Mutations in a minibinder against a bacterial GNAT family acetyltransferase

A lone lysine stands out in the otherwise largely acidic site targeted on this bacterial GNAT family acetyltransferase. It lies on a strand, near a helix and loops that also present nonpolar side chains. The binder was a helical protein of 70 residues. Nothing was measured experimentally: all structures and outcomes described here were computed.

Target sequence: MRPQFEPRRGSERMTIIKLFDNLTHREPVIALWEAIFGYETAHNSPGLVIDKKIAINDELFFVALLDAEVVGTTMAGYDGHRGWIYSVAVHPGHRKQGIGTSLVSHAERALIERGCVKINLQIAQGNESVAAFYSSLGYAEEKRVSMGKRIDENSSISSFSPDTNG

Starting binder sequence: MTEEERKRRKLSPEEEEALKRGVKALIRRAEEAPEKFSEEEKRALRKLLRNYAKGENLAEALEILKRFMR

Folding the sequences together gives this model.
Amino acid sequence: MRPQFEPRRGSERMTIIKLFDNLTHREPVIALWEAIFGYETAHNSPGLVIDKKIAINDELFFVALLDAEVVGTTMAGYDGHRGWIYSVAVHPGHRKQGIGTSLVSHAERALIERGCVKINLQIAQGNESVAAFYSSLGYAEEKRVSMGKRIDENSSISSFSPDTNG
Amino acid sequence: MTEEERKRRKLSPEEEEALKRGVKALIRRAEEAPEKFSEEEKRALRKLLRNYAKGENLAEALEILKRFMR
């Protein structure tokens, strides 16, 4: 007896991890990020973030789909020295279903395929739940000073003109 | 009926379910064979997905979906 399978039910639906598609995933991803992170400054707008990642063309931007709906994202980056994971988001209504783990695992495999041997990420200070999540995946806190410098992308940035000394 | 009133019309539960099913099917079609969509259809799809993803102007989203169902 094998003429048909019973349809899957909600608890049996599978999460699928795919490369980001700018035609079908763009607006759902923007909506997800707005719901989780909110809007920030113009240089952090979801649309701008997506456009810049697409321009890199590294195929390290993934979406989690449940029943064709975007329920999560992750981005990764490989600079030839270290892998990076960032922009991990899971729809609040779908948390605790292993979606974050699936997204991170997929990104890790993609980085490994590129020759990455170490992956870094940053967690906002005091975010114990996110730290616990990554610890469960084998990430460990490293005792390093994290330093950053904001560069205004809208300024006339050839800040290193041909004649500059530095 | 003004354009704003038409955009704010609430969908019936039946219409909401039809919209949900249709959006899923259309996404699958576009993922499977994006080359079969004209540039005009891609623009319509992006607007449909924006409305649907935000939960806004769903009556307009349904009207756009119907254009793909012809």

In the starting model, Lys24 and Arg28 of binder helix 2 formed salt bridges with target Asp67, while binder Glu31 paired with target Lys18. Binder helix 3 lay across target Leu23, Thr24, Glu27 and Pro28, with polar links from binder Tyr52 to target Glu69 and from binder Lys54 to target Glu34. Every mutation below was made in the binder, and each variant was built on and compared with the current lead, initially the starting design.

Round 1. Changing lysine 42 to arginine and leucine 62 to arginine was predicted to impair binding severely. Lys42, in helix 3, had rested against target Leu23, whereas Leu62, in helix 4, had no consistent contact with the target. The variant could not be placed reliably, and neither mutation could be singled out.

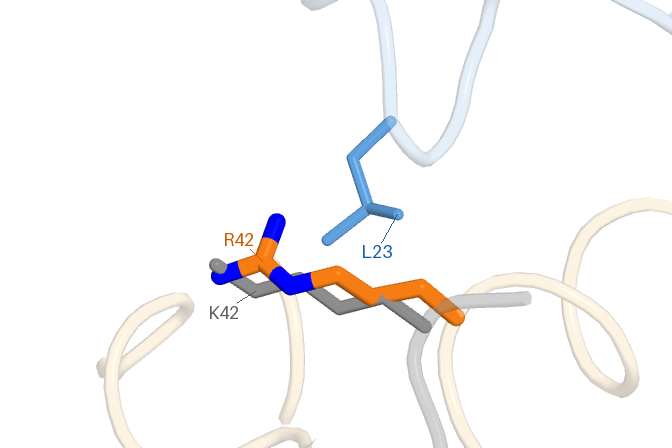
Lysine 42 to arginine near target Leu23, with the old side chain in gray, the new one in orange and the target in blue. In every panel, a dashed line is a polar contact in that particular model; the text follows the consensus of the predictions, so the two can differ.

Round 2. With arginine 46 to alanine and leucine 49 to valine, the design ranked far lower. These helix 3 residues had covered target Leu23 and Thr24, respectively. Both replacements were shorter and may have left that surface uncovered, although no dependable complex emerged to show it.

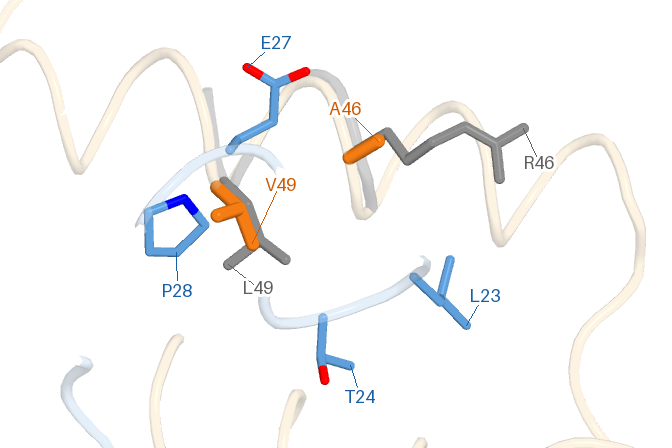
Arginine 46 to alanine and leucine 49 to valine, overlaid on the earlier pose, with target Leu23, Thr24, Glu27 and Pro28.

Round 3. Lysine 42 to arginine alone underperformed in silico, and its binding mode was uncertain. The charge was preserved, so the broader guanidinium group may have suited target Leu23 less well than lysine did. The milder loss than in round 1 suggested that Arg62 had carried a cost of its own.

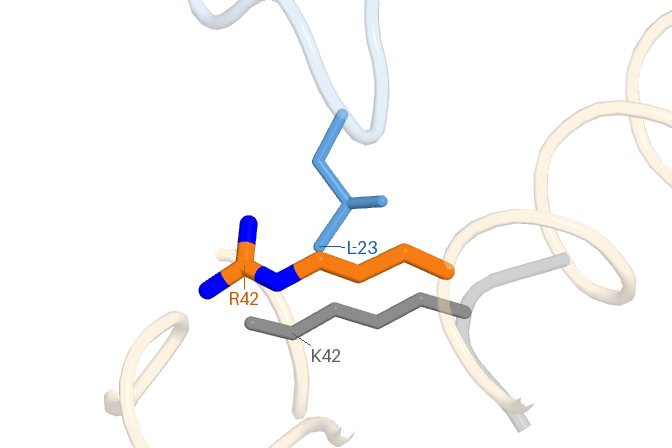
Lysine 42 to arginine beside target Leu23.

Round 4. Predicted affinity was much lower for glutamate 31 to tyrosine with leucine 49 to tyrosine. Besides pairing with target Lys18, Glu31 had hydrogen bonded to target His25 and, like Leu49, touched target Thr24. No clear pose remained, perhaps because a charge pair was removed and two large rings were added.

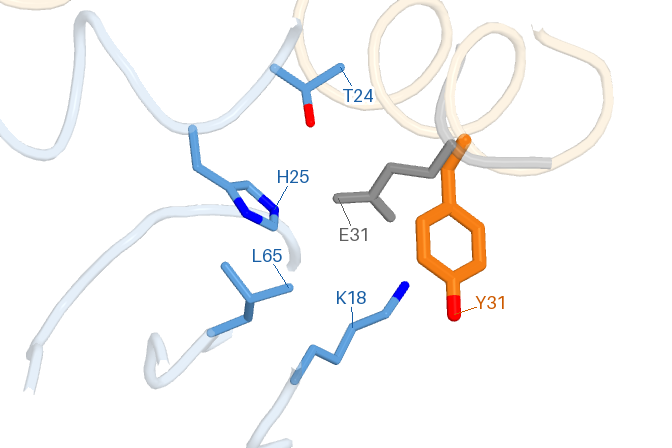
Glutamate 31 to tyrosine, overlaid on the earlier pose, with target Lys18, Thr24, His25 and Leu65.

Round 5. Leucine 49 to phenylalanine together with alanine 53 to isoleucine ranked far worse. The original residues had packed against target Thr24 and Pro28, respectively, and the variant had no well-defined placement. Both side chains stayed nonpolar, which pointed to shape as the likely difficulty at one or both positions.

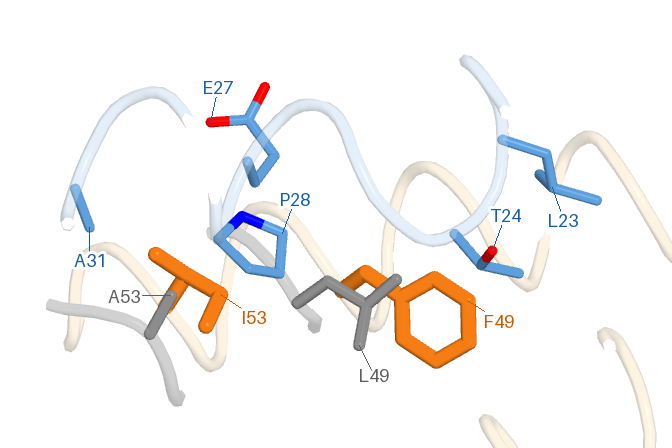
Leucine 49 to phenylalanine and alanine 53 to isoleucine, with target Leu23, Thr24, Glu27, Pro28 and Ala31.

Round 6. The combination of glutamate 31 to alanine and leucine 45 to tyrosine underperformed badly in silico. Alanine could not reproduce the polar bonds to target Lys18 and His25, and tyrosine replaced a helix 3 leucine that had lain against target Leu23. Either could have explained the unresolved pose.

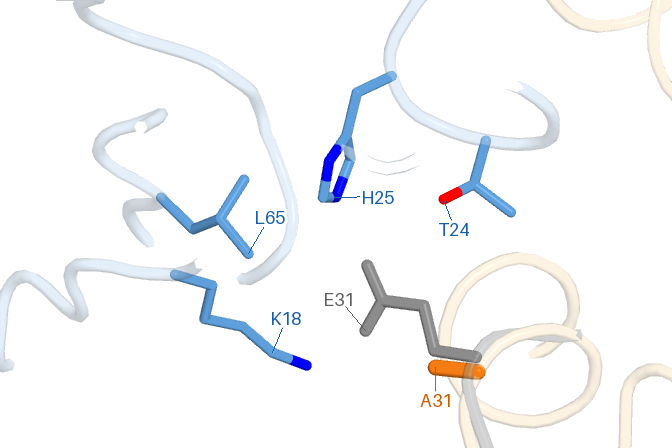
Glutamate 31 to alanine, overlaid on the earlier pose, with target Lys18, Thr24, His25 and Leu65.

Round 7. On its own, glutamate 31 to lysine was predicted to impair binding greatly. No credible complex was obtained. The reversal would have put a positive charge opposite target Lys18, presumably turning attraction into repulsion.

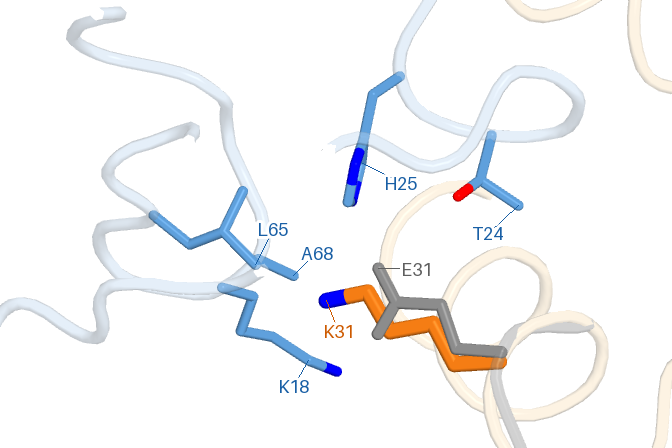
Glutamate 31 to lysine, overlaid on the earlier pose, with target Lys18, Thr24, His25, Leu65 and Ala68.

Round 8. A variant carrying isoleucine 27 to serine and arginine 50 to proline ranked much lower. Ile27, in helix 2, had only grazed target Thr24 and Ala68, while Arg50 had lain against target Glu27. Proline could have distorted helix 3 and serine offered little nonpolar surface, but the uncertain pose left the cause open.

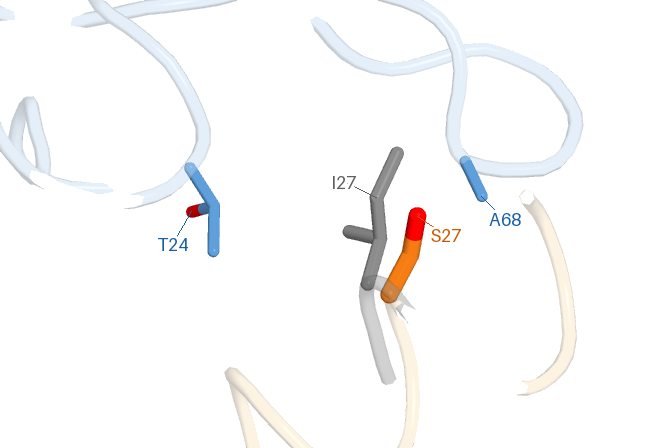
Isoleucine 27 to serine, overlaid on the earlier pose, with target Thr24 and Ala68.

Round 9. Leucine 19 to phenylalanine, paired with glutamate 31 to alanine, gave a far lower predicted affinity. Leu19, in helix 2, had made no lasting contact with the target. As in round 6, the binder lacked the carboxylate facing target Lys18 and found no reliable position, though Phe19 may also have contributed.

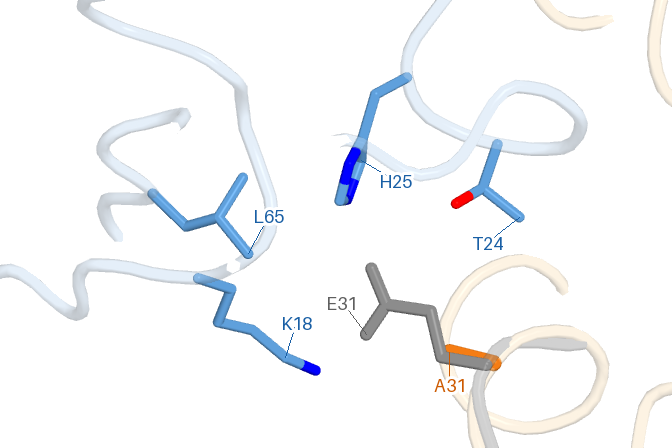
Glutamate 31 to alanine, superposed on the earlier pose, near target Lys18, Thr24, His25 and Leu65.

Round 10. The single mutation alanine 30 to leucine ranked far worse. Ala30, in helix 2, had just brushed target Leu23 and Thr24. The larger residue gave no trustworthy pose, suggesting that this light contact concealed very little spare room.

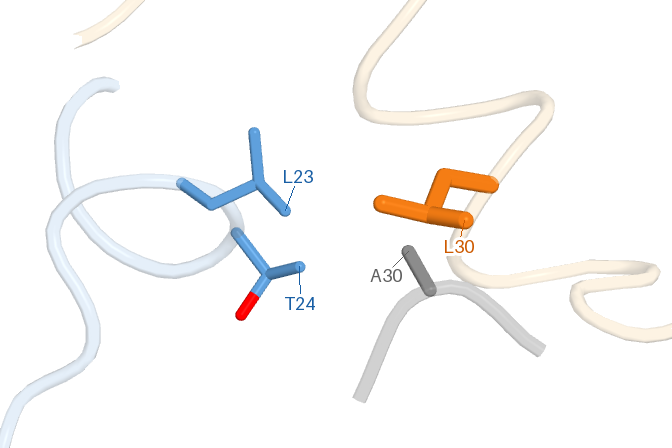
Alanine 30 to leucine beside target Leu23 and Thr24.

Round 11. Isoleucine 27 to phenylalanine was predicted to impair binding markedly. The faint contacts with target Thr24 and Ala68 gave way to an ill-defined complex. A rigid aromatic ring may have been too bulky for the space.

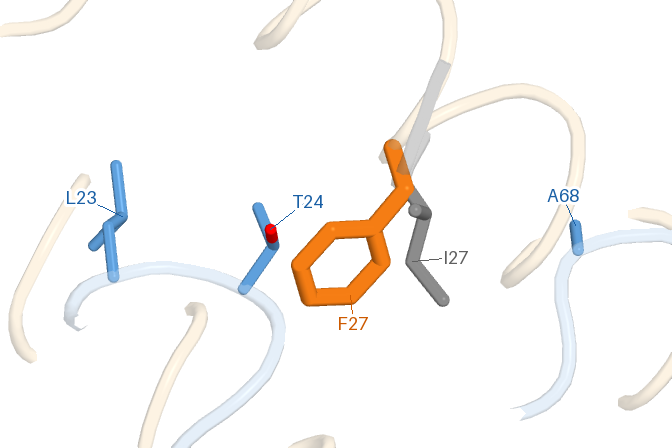
Isoleucine 27 to phenylalanine, overlaid on the earlier pose, with target Leu23, Thr24 and Ala68.

Round 12. Mutating glutamate 31 to asparagine left the design ranked far lower, without a convincing pose. Asparagine could still form hydrogen bonds, but it was shorter and uncharged. Polarity alone therefore seemed insufficient opposite target Lys18 and His25.

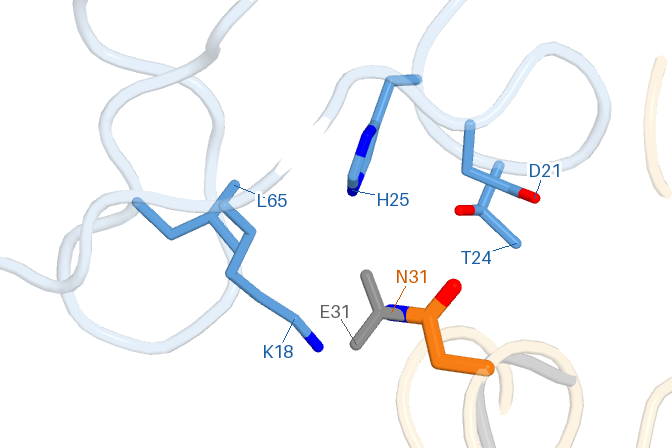
Glutamate 31 to asparagine, overlaid on the earlier pose, with target Lys18, Asp21, Thr24, His25 and Leu65.

Round 13. Isoleucine 27 to methionine with alanine 53 to tyrosine outperformed the current lead in silico, and both mutations were carried forward. Where Ala53 had reached only target Pro28, Tyr53 spread over Glu27, Pro28 and Ala31 of the target helix. Met27 lightly touched target Thr24, Pro28 and Ala68. Binder Lys24 lost its packing on target Ala68, and binder Tyr52 its hydrogen bond to target Glu69. The ring's broader coverage plausibly outweighed these losses, but neither mutation was tested alone.

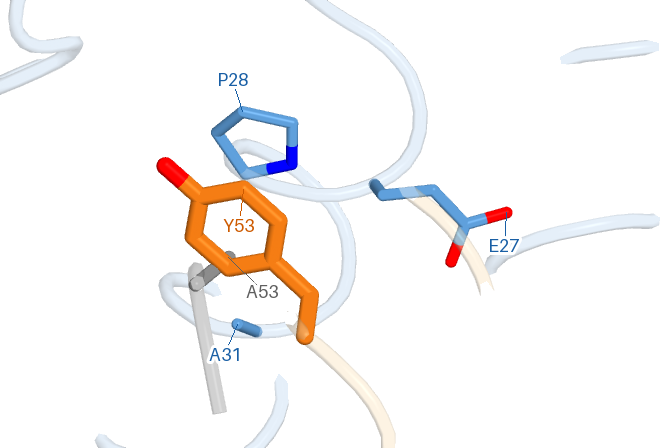
Alanine 53 to tyrosine, with target Glu27, Pro28 and Ala31.

Round 14. Predicted affinity was lower after lysine 24 to glutamate and arginine 28 to asparagine. Both salt bridges to target Asp67 disappeared, leaving Glu24 against target Ala68 and Asn28 only just reaching it. A new salt bridge from binder Arg50 to target Glu27 did not compensate. The acidic loop appeared to favor positive partners.

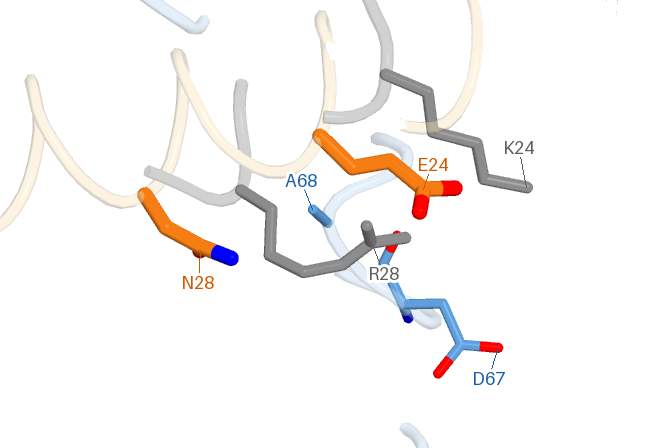
Lysine 24 to glutamate and arginine 28 to asparagine, with target Asp67 and Ala68.

Round 15. Methionine 27 to leucine was predicted to improve binding, and this variant became the current lead. Glancing contacts with target Thr24, Pro28 and Ala68 were replaced by firm packing on Thr24. Leucine probably fitted the space more snugly than flexible methionine or β-branched isoleucine, without the bulk of phenylalanine.

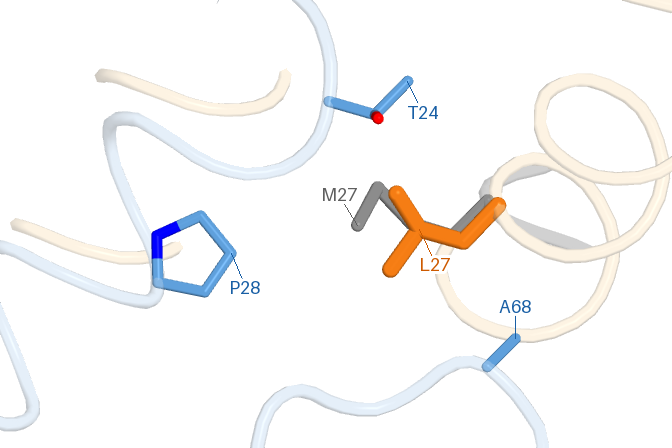
Methionine 27 to leucine, with target Thr24, Pro28 and Ala68.

Round 16. Introduced into the new lead, glutamate 31 to lysine ranked far worse. Glu31 had been paired with target Lys18, hydrogen bonded to target Thr24 and His25, and packed against target Leu65. The complex again became indeterminate, so the gains elsewhere apparently could not offset the charge reversal.

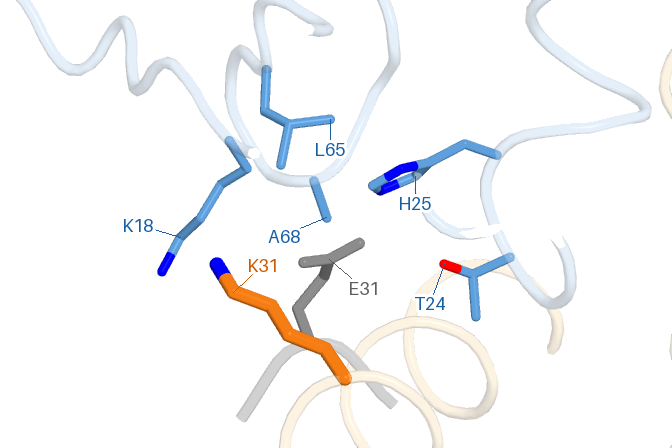
Glutamate 31 to lysine, with target Lys18, Thr24, His25, Leu65 and Ala68.

Round 17. Leucine 45 to tyrosine underperformed by a wide margin in silico. Tyr45 kept the contact with target Leu23 and extended to target Thr24. Binder Ala30 also gained packing on that threonine, and binder Arg50 paired with target Glu27. However, binder Leu27 no longer packed on target Thr24, nor binder Lys24 on target Asp67. The ring may have shifted helix 2 from a better fit.

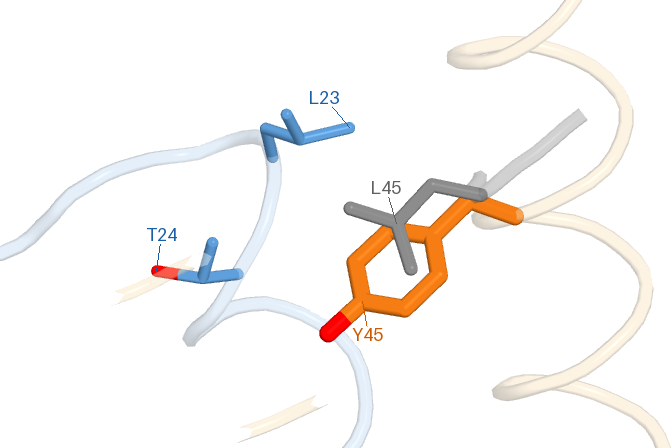
Leucine 45 to tyrosine beside target Leu23 and Thr24.

Round 18. Combining leucine 27 to methionine with glutamate 31 to lysine gave a much lower predicted affinity. Met27 returned to marginal contacts, and binder Lys24 lost its packing on target Asp67. Lys31 rested against target His25 but made none of the glutamate's polar bonds. Each mutation had separately been less favorable than the residue it replaced, so both probably contributed.

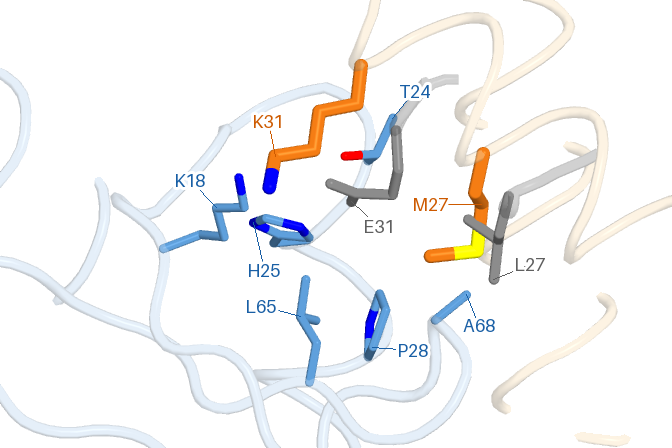
Leucine 27 to methionine and glutamate 31 to lysine, with target Lys18, Thr24, His25, Pro28, Leu65 and Ala68.

Round 19. Glutamate 31 to lysine with methionine 69 to serine ranked far lower. Position 69, in helix 4, had no stable target contact before or after, and Lys31 merely skimmed target Lys18, Leu19, Asp21, Thr24 and His25. Binder Arg50 gained a salt bridge to target Glu27, but binder Lys24 and Arg46 lost their packing on target Asp67 and Leu23, respectively. Judging from round 16, the charge reversal was enough to explain the result.

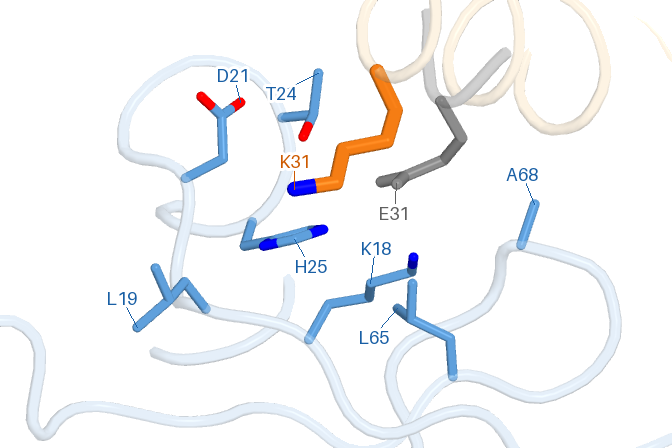
Glutamate 31 to lysine, with target Lys18, Leu19, Asp21, Thr24, His25, Leu65 and Ala68.

The best design overall was the lead from round 15, which differed from the start by isoleucine 27 to leucine and alanine 53 to tyrosine. It ranked far better than the starting design, and its interface was predicted with confidence.

Final binder sequence: MTEEERKRRKLSPEEEEALKRGVKALLRRAEEAPEKFSEEEKRALRKLLRNYYKGENLAEALEILKRFMR

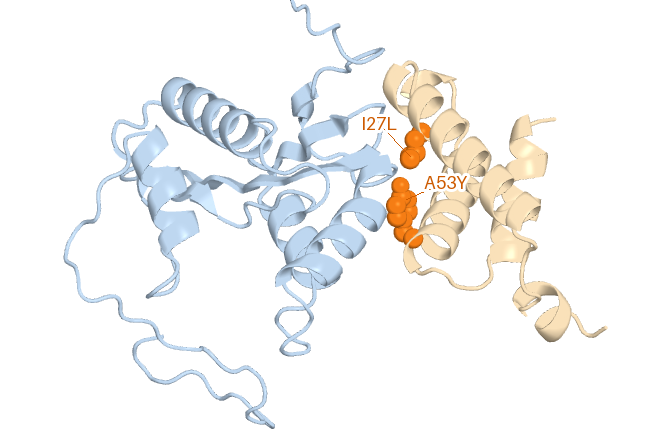
The final complex, with the target in pale blue, the binder in pale orange and side chains that differ from the start as orange spheres.

Taken together, the predictions favored charged anchors on binder helix 2 and closely fitted packing around them. Position 31 called for glutamate, which engaged target Lys18, Thr24 and His25; every variant that replaced it ranked far lower. Positive residues were preferred at positions 24 and 28, tested only as a pair: both bridged to target Asp67 in the final model, and Lys24 also reached target Glu69.

Against target Leu23, Thr24 and Glu27, the predictions favored leucine at binder positions 27 and 45, lysine at 42 and a small alanine at 30. Arg46, Leu49 and Arg50 completed this surface, although they were changed only in combination. Added aromatic bulk was accommodated at position 53, where tyrosine covered target Glu27, Pro28 and Ala31. The models argued against removing or reversing the anchoring charges, and against crowding target Leu23 and Thr24 with phenylalanine at 27, leucine at 30 or tyrosine at 45.